Researcher: The starting design is a nanobody against a SprT-like protein from an uncultured Caudovirales phage.

Target: MNEEPQAESKEQPLTFKDFRPDSLVFMGRNISVSFIEEGPWGSNVYGDFYAKEQRIRVLEGLTPIEEMDTFLHEVIHMVMFYMHIMMGQVDEEMITHRLATGLSSVLVENPHVAEYIAVISTTSTTELTNE

Nanobody: QVQLVESGGGLVQAGGSLRLACIASGRTFSIRATAWFRQAPGKEREFVAAIIGLSEKIYYGESVKGRFTISRDNAKNTVYLQMNRLKPEDTAVYFCAALVNVDLEGIYLRDFEFWGQGTQVTVSS

A model of the two together, with the target as the first chain:
Amino acid sequence: MNEEPQAESKEQPLTFKDFRPDSLVFMGRNISVSFIEEGPWGSNVYGDFYAKEQRIRVLEGLTPIEEMDTFLHEVIHMVMFYMHIMMGQVDEEMITHRLATGLSSVLVENPHVAEYIAVISTTSTTELTNE
Amino acid sequence: QVQLVESGGGLVQAGGSLRLACIASGRTFSIRATAWFRQAPGKEREFVAAIIGLSEKIYYGESVKGRFTISRDNAKNTVYLQMNRLKPEDTAVYFCAALVNVDLEGIYLRDFEFWGQGTQVTVSS
Repeated sequence: MNEEPQAESKEQPLTFKDFRPDSLVFMGRNISVSFIEEGPWGSNVYGDFYAKEQRIRVLEGLTPIEEMDTFLHEVIHMVMFYMHIMMGQVDEEMITHRLATGLSSVLVENPHVAEYIAVISTTSTTELTNE
Repeated sequence: QVQLVESGGGLVQAGGSLRLACIASGRTFSIRATAWFRQAPGKEREFVAAIIGLSEKIYYGESVKGRFTISRDNAKNTVYLQMNRLKPEDTAVYFCAALVNVDLEGIYLRDFEFWGQGTQVTVSS
């Protein structure tokens, strides 16, 4: 099949990074998505959502599962912001309904995001069993 | 379960244009990426262009950037390669290839799985 000296052709076209979203749409808003080498954050922060600029940023160099986790974390912040899910006297059922609706809407409106998640979901069983 | 057929190859004078088509059949909804490669006699297979995923991310080999354009028509299950300003060094058999199964190993996807039989492009000086 592939010849031994063809590492460039294998690596050049496709990694999981080639399926990264560059943007997504949520409730009529276009949200930019970027993967950056350095963030303005402290050592334990791997991404952000910034509503004023309608952007999500995720730290480069994460494993596929960590990158997906971080990306989804920031998507959840976005959903919470736009659907007005606030901490306080909000019951669990209302939070659950709004998050479920928001996340479903992200996936329905952005098939390329669903594809990105699907690609990362093929991560080897070894990584899954080490959770 | 995916078949690919290339068409549109032929003989053209330097400076001319050709449009190749890669027509997919079978379980085409499963295709995650489509690419064009080429191979001249006595040379190693060379990456030409790719269109990746639902986002349609596009990559070109350095030797064709600015002259070739890849596009996709999902209604026809067809990926096109528009080749402009052709040079004698573009002479090769052009293959389309598809990736369906995306089993990750580390950060890498598996190699392209399904290949057409190729179409000859000959650019005369």

How does it sit?

Modeller: All structures and binding changes here are computed, not measured. With each chain numbered sequentially, Arg32 in CDR1 forms a salt bridge with target Glu115. In CDR2, Ile52 rests on target Leu14 and Phe19, Leu54 meets the target helix around His112, and Lys57 pairs with target Asp22. CDR3 spans target Leu14 to Phe16 and the helix around Val119.

Researcher: What is your verdict on Arg32Gln/Ala33Trp/Gly106Val?

Modeller: Very unfavourable; predicted binding drops sharply. No reliable pose emerges. Glutamine cannot keep the salt bridge to target Glu115, and the larger side chains may crowd the interface, but these causes cannot be separated.

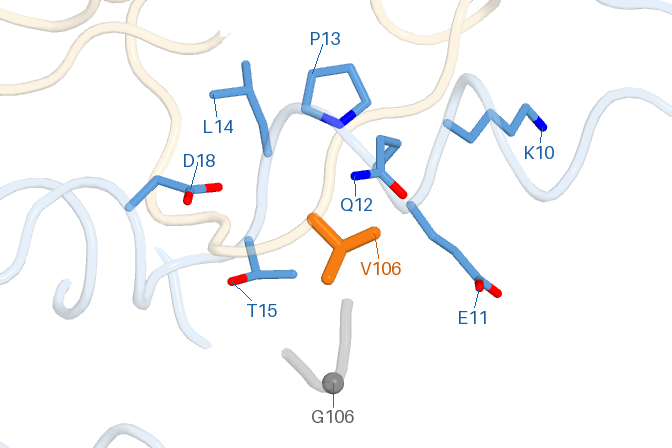
Gly106Val overlaid on the earlier pose near target Pro13 to Thr15, with the old residue gray, the new orange and the target blue. Here and below, any dashes link polar atoms that lie close in one sampled model; the text follows the consensus of the predictions, so the two can differ.

Researcher: Does Asp103Asn/Ile107Thr hold on as well as the starting design?

Modeller: Yes, and better in the prediction, so it becomes the working design. The pose shifts: Ile107 lay against target Thr15 and Phe16, bonding to the latter's backbone, whereas Thr107 makes a backbone hydrogen bond with target Leu14. Binder residue 103 remains peripheral. Either mutation could be responsible.

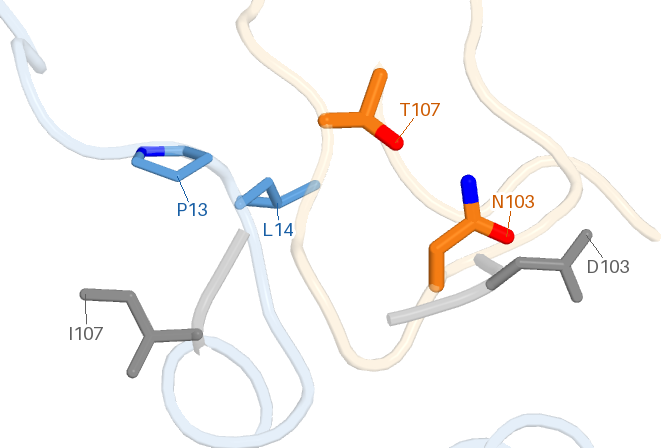
Ile107Thr/Asp103Asn near target Pro13 and Leu14, with the old binder overlaid on the new pose.

Researcher: Suppose I claim Leu104Pro/Leu109Phe/Arg110Glu beats the working design. Do you agree?

Modeller: I disagree; predicted binding is about equal, so it is not kept. Pro104 retains target Thr123 but loses Pro64, while Phe109 adds target Leu14. Binder residue 110 makes no lasting contact either way. Gains and losses may cancel.

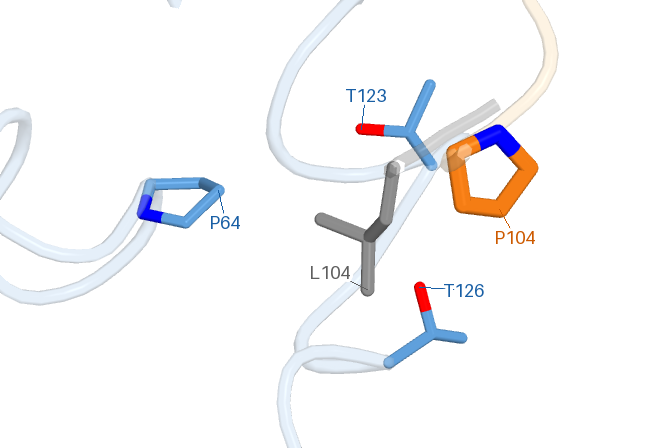
Leu104Pro near target Pro64 and Thr123.

Researcher: Does Ser55Met/Leu99Asp make a better or worse binder?

Modeller: A worse one, as modelled. Met55 reaches target Pro21, Asp22 and His112, where serine made little contact, but Asp99 gives up leucine's packing against target Leu14. Putting a charge beside that hydrophobic residue may outweigh the gain.

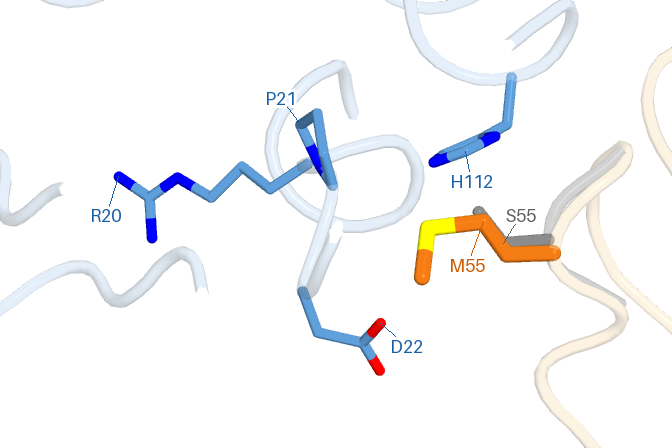
Ser55Met near target Pro21, Asp22 and His112.

Researcher: Does Gly53Leu/Leu104Met/Gly106Leu help or hurt?

Modeller: It hurts predicted binding badly, leaving no dependable pose. Gly53 lay near target Phe19 and Glu115, and Gly106 near target Pro13 to Thr15. Leucines may not fit there, though Met104 could also contribute.

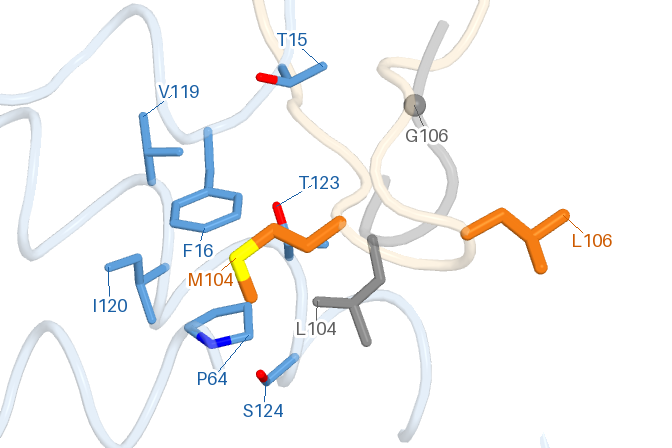
Leu104Met/Gly106Leu near target Thr15, Pro64 and Thr123.

Researcher: How would you judge Tyr59Arg/Leu109Phe/Arg110Glu?

Modeller: Favourably; predicted binding rises, and this becomes the working design. Tyr59 rested against target Glu8 and Lys10. In a shifted pose, Arg59 forms salt bridges with target Glu11 and Asp18 and hydrogen bonds to the target backbone at Gln12 and Pro13. Phe109 covers target Glu11 and Leu14, while Glu110 grazes target Lys10. Arginine suits this acidic patch, although no variant isolates its effect.

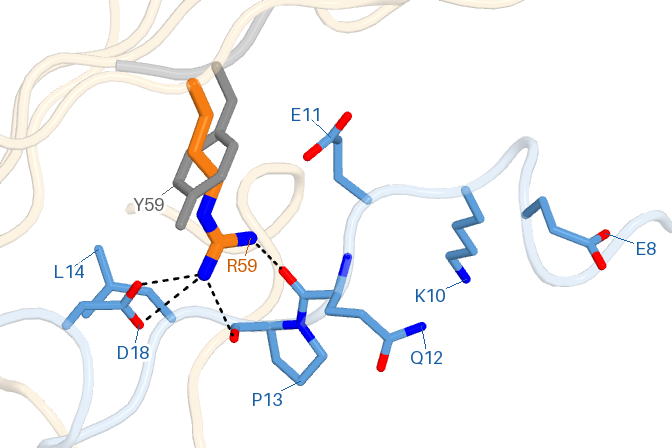
Tyr59Arg near target Glu11, Gln12, Pro13 and Asp18.

Researcher: Does Ala33Ser/Ser55Asn/Lys57Glu hold on as well as before?

Modeller: No, it is predicted to hold far less well, and its placement is uncertain. Lys57 paired with target Asp22 and bonded to the backbone of target Arg20, so glutamate plausibly brings repulsion. The other mutated positions had only glancing contacts.

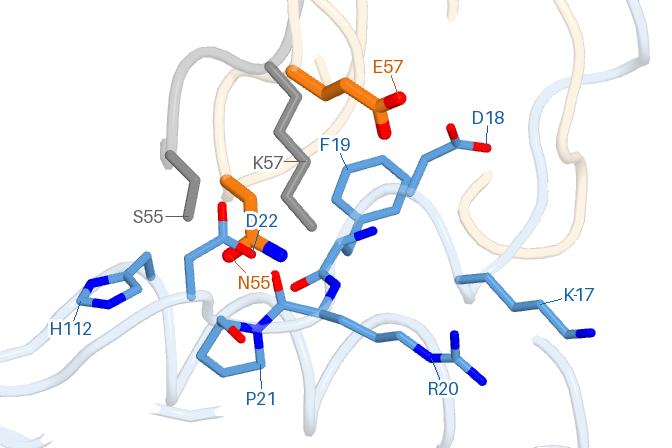
Lys57Glu/Ser55Asn overlaid on the earlier pose near target Arg20, Asp22 and His112.

Researcher: Would you agree that Arg59Asn/Thr107Leu improves on the working design?

Modeller: No; its computed binding is worse. Asn59 hydrogen bonds to target Pro13 and Asp18 but, being neutral, loses the salt bridges. Leu107 trades the backbone bond with target Leu14 for packing. Either loss could matter.

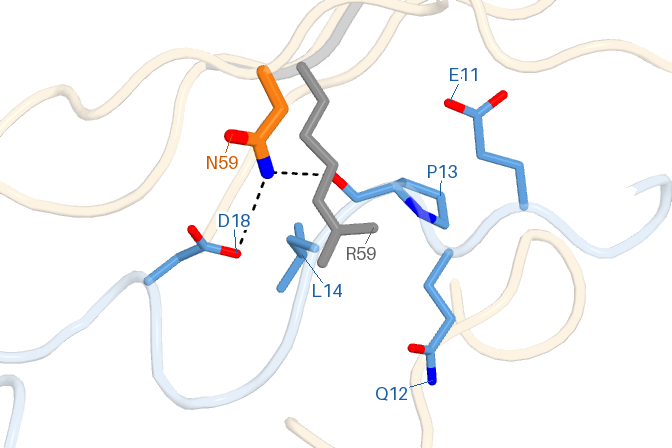
Arg59Asn near target Glu11, Pro13 and Asp18.

Researcher: Is Gly106Leu/Tyr108Ser a better or worse binder?

Modeller: Much worse, by prediction. Leu106 gains packing against target Pro13, but Ser108 loses the tyrosine's hold on target Lys10 and Pro13. The loop may need the aromatic ring, glycine's flexibility, or both.

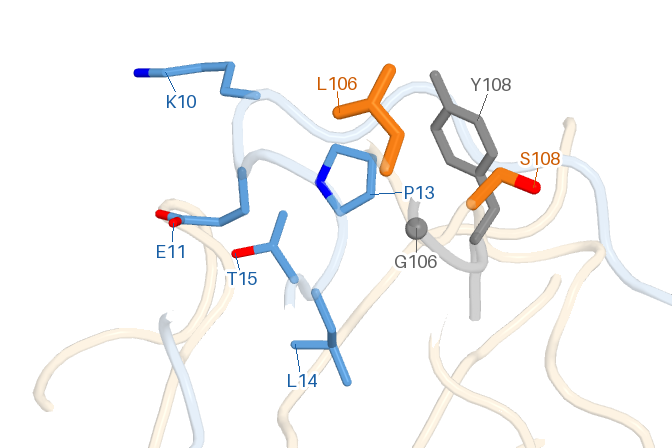
Gly106Leu/Tyr108Ser near target Lys10 and Pro13.

Researcher: Does Leu54Ala/Leu104His/Thr107Ile help or hurt?

Modeller: It hurts greatly in the model. Ala54 keeps leucine's partners, and His104 adds hydrogen bonds to target Ile120 and Thr122. However, the pose shifts, Ile107 lacks the backbone bond to target Leu14, and binder Arg32 loses its salt bridge. The new bonds apparently cannot compensate.

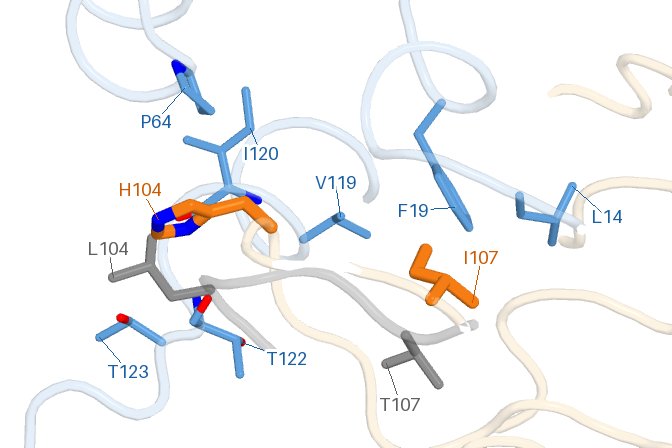
Leu104His/Thr107Ile near target Leu14, Ile120 and Thr122, with the old binder overlaid on the new pose.

Researcher: What verdict does Gly53Leu/Val102Ala get?

Modeller: Unfavourable; expected binding falls. Leu53 finds no stable partner, while Ala102 keeps target Phe19 and Val119 but loses Leu14, Thr15 and Thr123. The shifted pose also costs binder Leu54 its backbone bond to target Glu115.

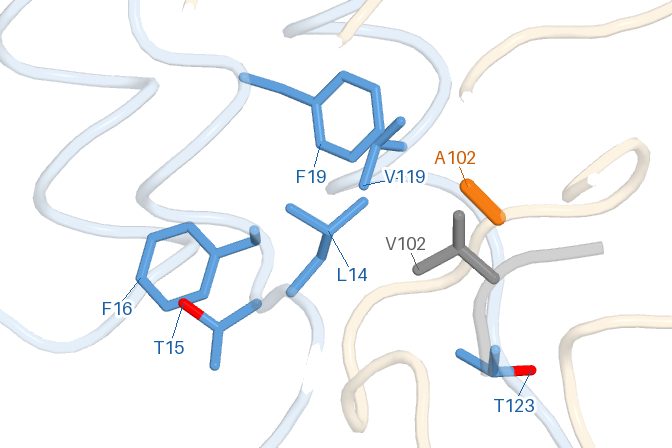
Val102Ala near target Leu14, Phe19 and Val119.

Researcher: Does Ser55Gly/Leu104Ile keep its grip?

Modeller: No, the predicted grip is far weaker, with no trustworthy pose. Ser55 only brushed the target, and Leu104 lay against target Thr123 and Glu127. Those contacts do not explain so large a drop.

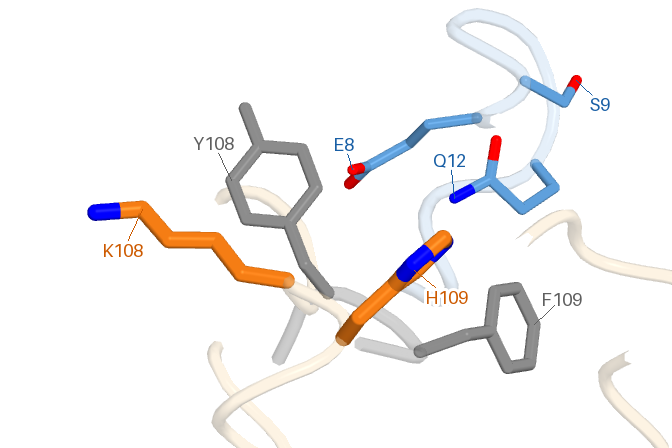
Phe109His/Tyr108Lys near target Glu8, Ser9 and Gln12, with the old binder overlaid on the new pose.

Researcher: And would you agree that Tyr108Lys/Phe109His, which precedes that variant, beats the working design?

Modeller: I disagree; it is predicted to bind worse. Tyr108 covered target Lys10 and Pro13, and Phe109 target Glu11 and Leu14. The pose shifts and neither replacement keeps a steady contact, suggesting that this stretch prefers large, less polar rings. Neither this variant nor Ser55Gly/Leu104Ile is kept.

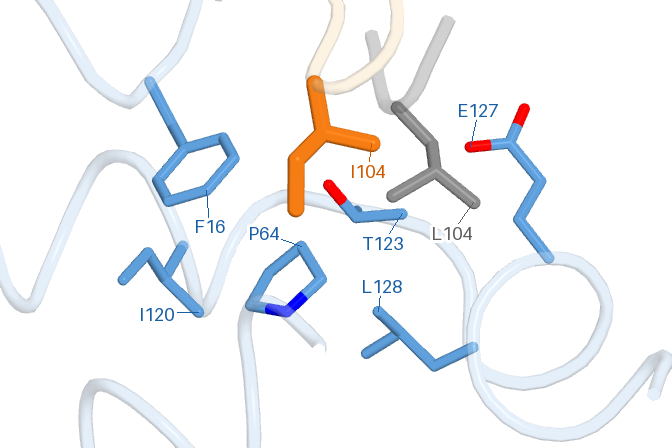
Leu104Ile near target Ile120, Thr123 and Glu127.

Researcher: Does Ile52Leu/Val102Ala leave the binder better or worse?

Modeller: Far worse, as computed. Leu52 adds target Asp18, but Ala102 loses target Leu14, Thr15 and Phe19, and the pose moves. Both Ala102 variants fare poorly, suggesting that valine's bulk helps bridge the target's loop and helices, though neither tests it alone.

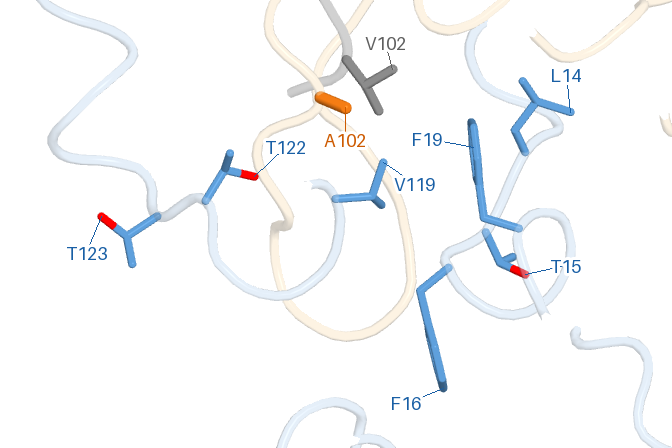
Val102Ala near target Phe19, Val119 and Thr122.

Researcher: Does Leu99Ile/Leu104Pro help or hurt?

Modeller: It helps predicted binding and becomes the working design. Ile99 eases away from target Leu14. Where Leu104 met target Thr123 and Glu127, Pro104 nestles against target Val119, Ile120 and Thr123 and makes a backbone hydrogen bond with target Phe16. Proline may stiffen the loop usefully, but the earlier Pro104 variant was neutral, so any benefit seems to depend on the accompanying residues.

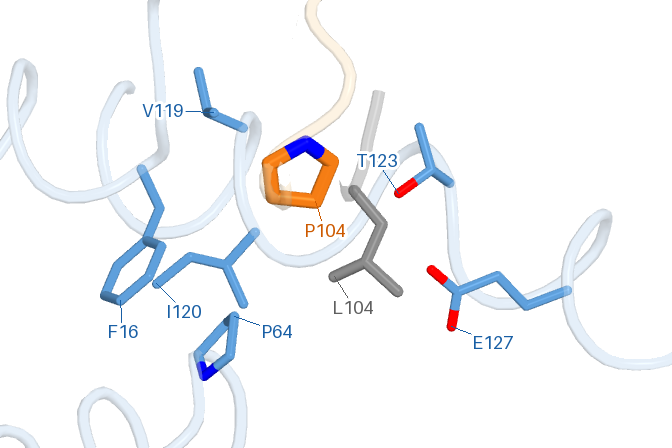
Leu104Pro near target Phe16, Val119, Ile120 and Thr123.

Researcher: Which design is best overall?

Modeller: The one carrying Tyr59Arg/Leu99Ile/Asp103Asn/Leu104Pro/Ile107Thr/Leu109Phe/Arg110Glu. It is predicted to bind far better than the start, with a confidently modelled interface.

Its sequence: QVQLVESGGGLVQAGGSLRLACIASGRTFSIRATAWFRQAPGKEREFVAAIIGLSEKIRYGESVKGRFTISRDNAKNTVYLQMNRLKPEDTAVYFCAAIVNVNPEGTYFEDFEFWGQGTQVTVSS

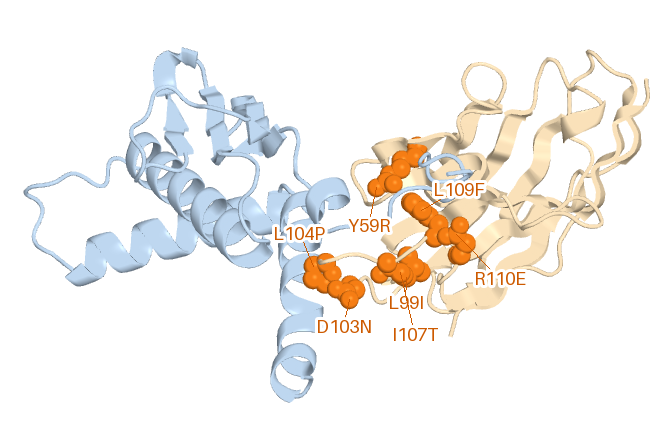
The whole final complex, with the target pale blue, the binder pale orange and the mutated side chains as orange spheres.

Researcher: What does this target want from a binder?

Modeller: The predictions favour positive side chains facing its acidic residues: Arg32 at target Glu115, Lys57 at target Asp22, and Arg59 at target Glu11 and Asp18. They favour hydrophobic cover around target Leu14 and Phe19 from binder Ile52, Val102, Phe109 and Phe112, with Tyr108 on target Pro13 and Leu54 by target His112. Binder Pro104 and Thr107 supply backbone hydrogen bonds.

Because the mutations come in groups, the cautions are inferences: avoid removing or reversing those positive charges, shrinking Val102, stripping the rings from binder positions 108 and 109, or enlarging Gly53 and Gly106.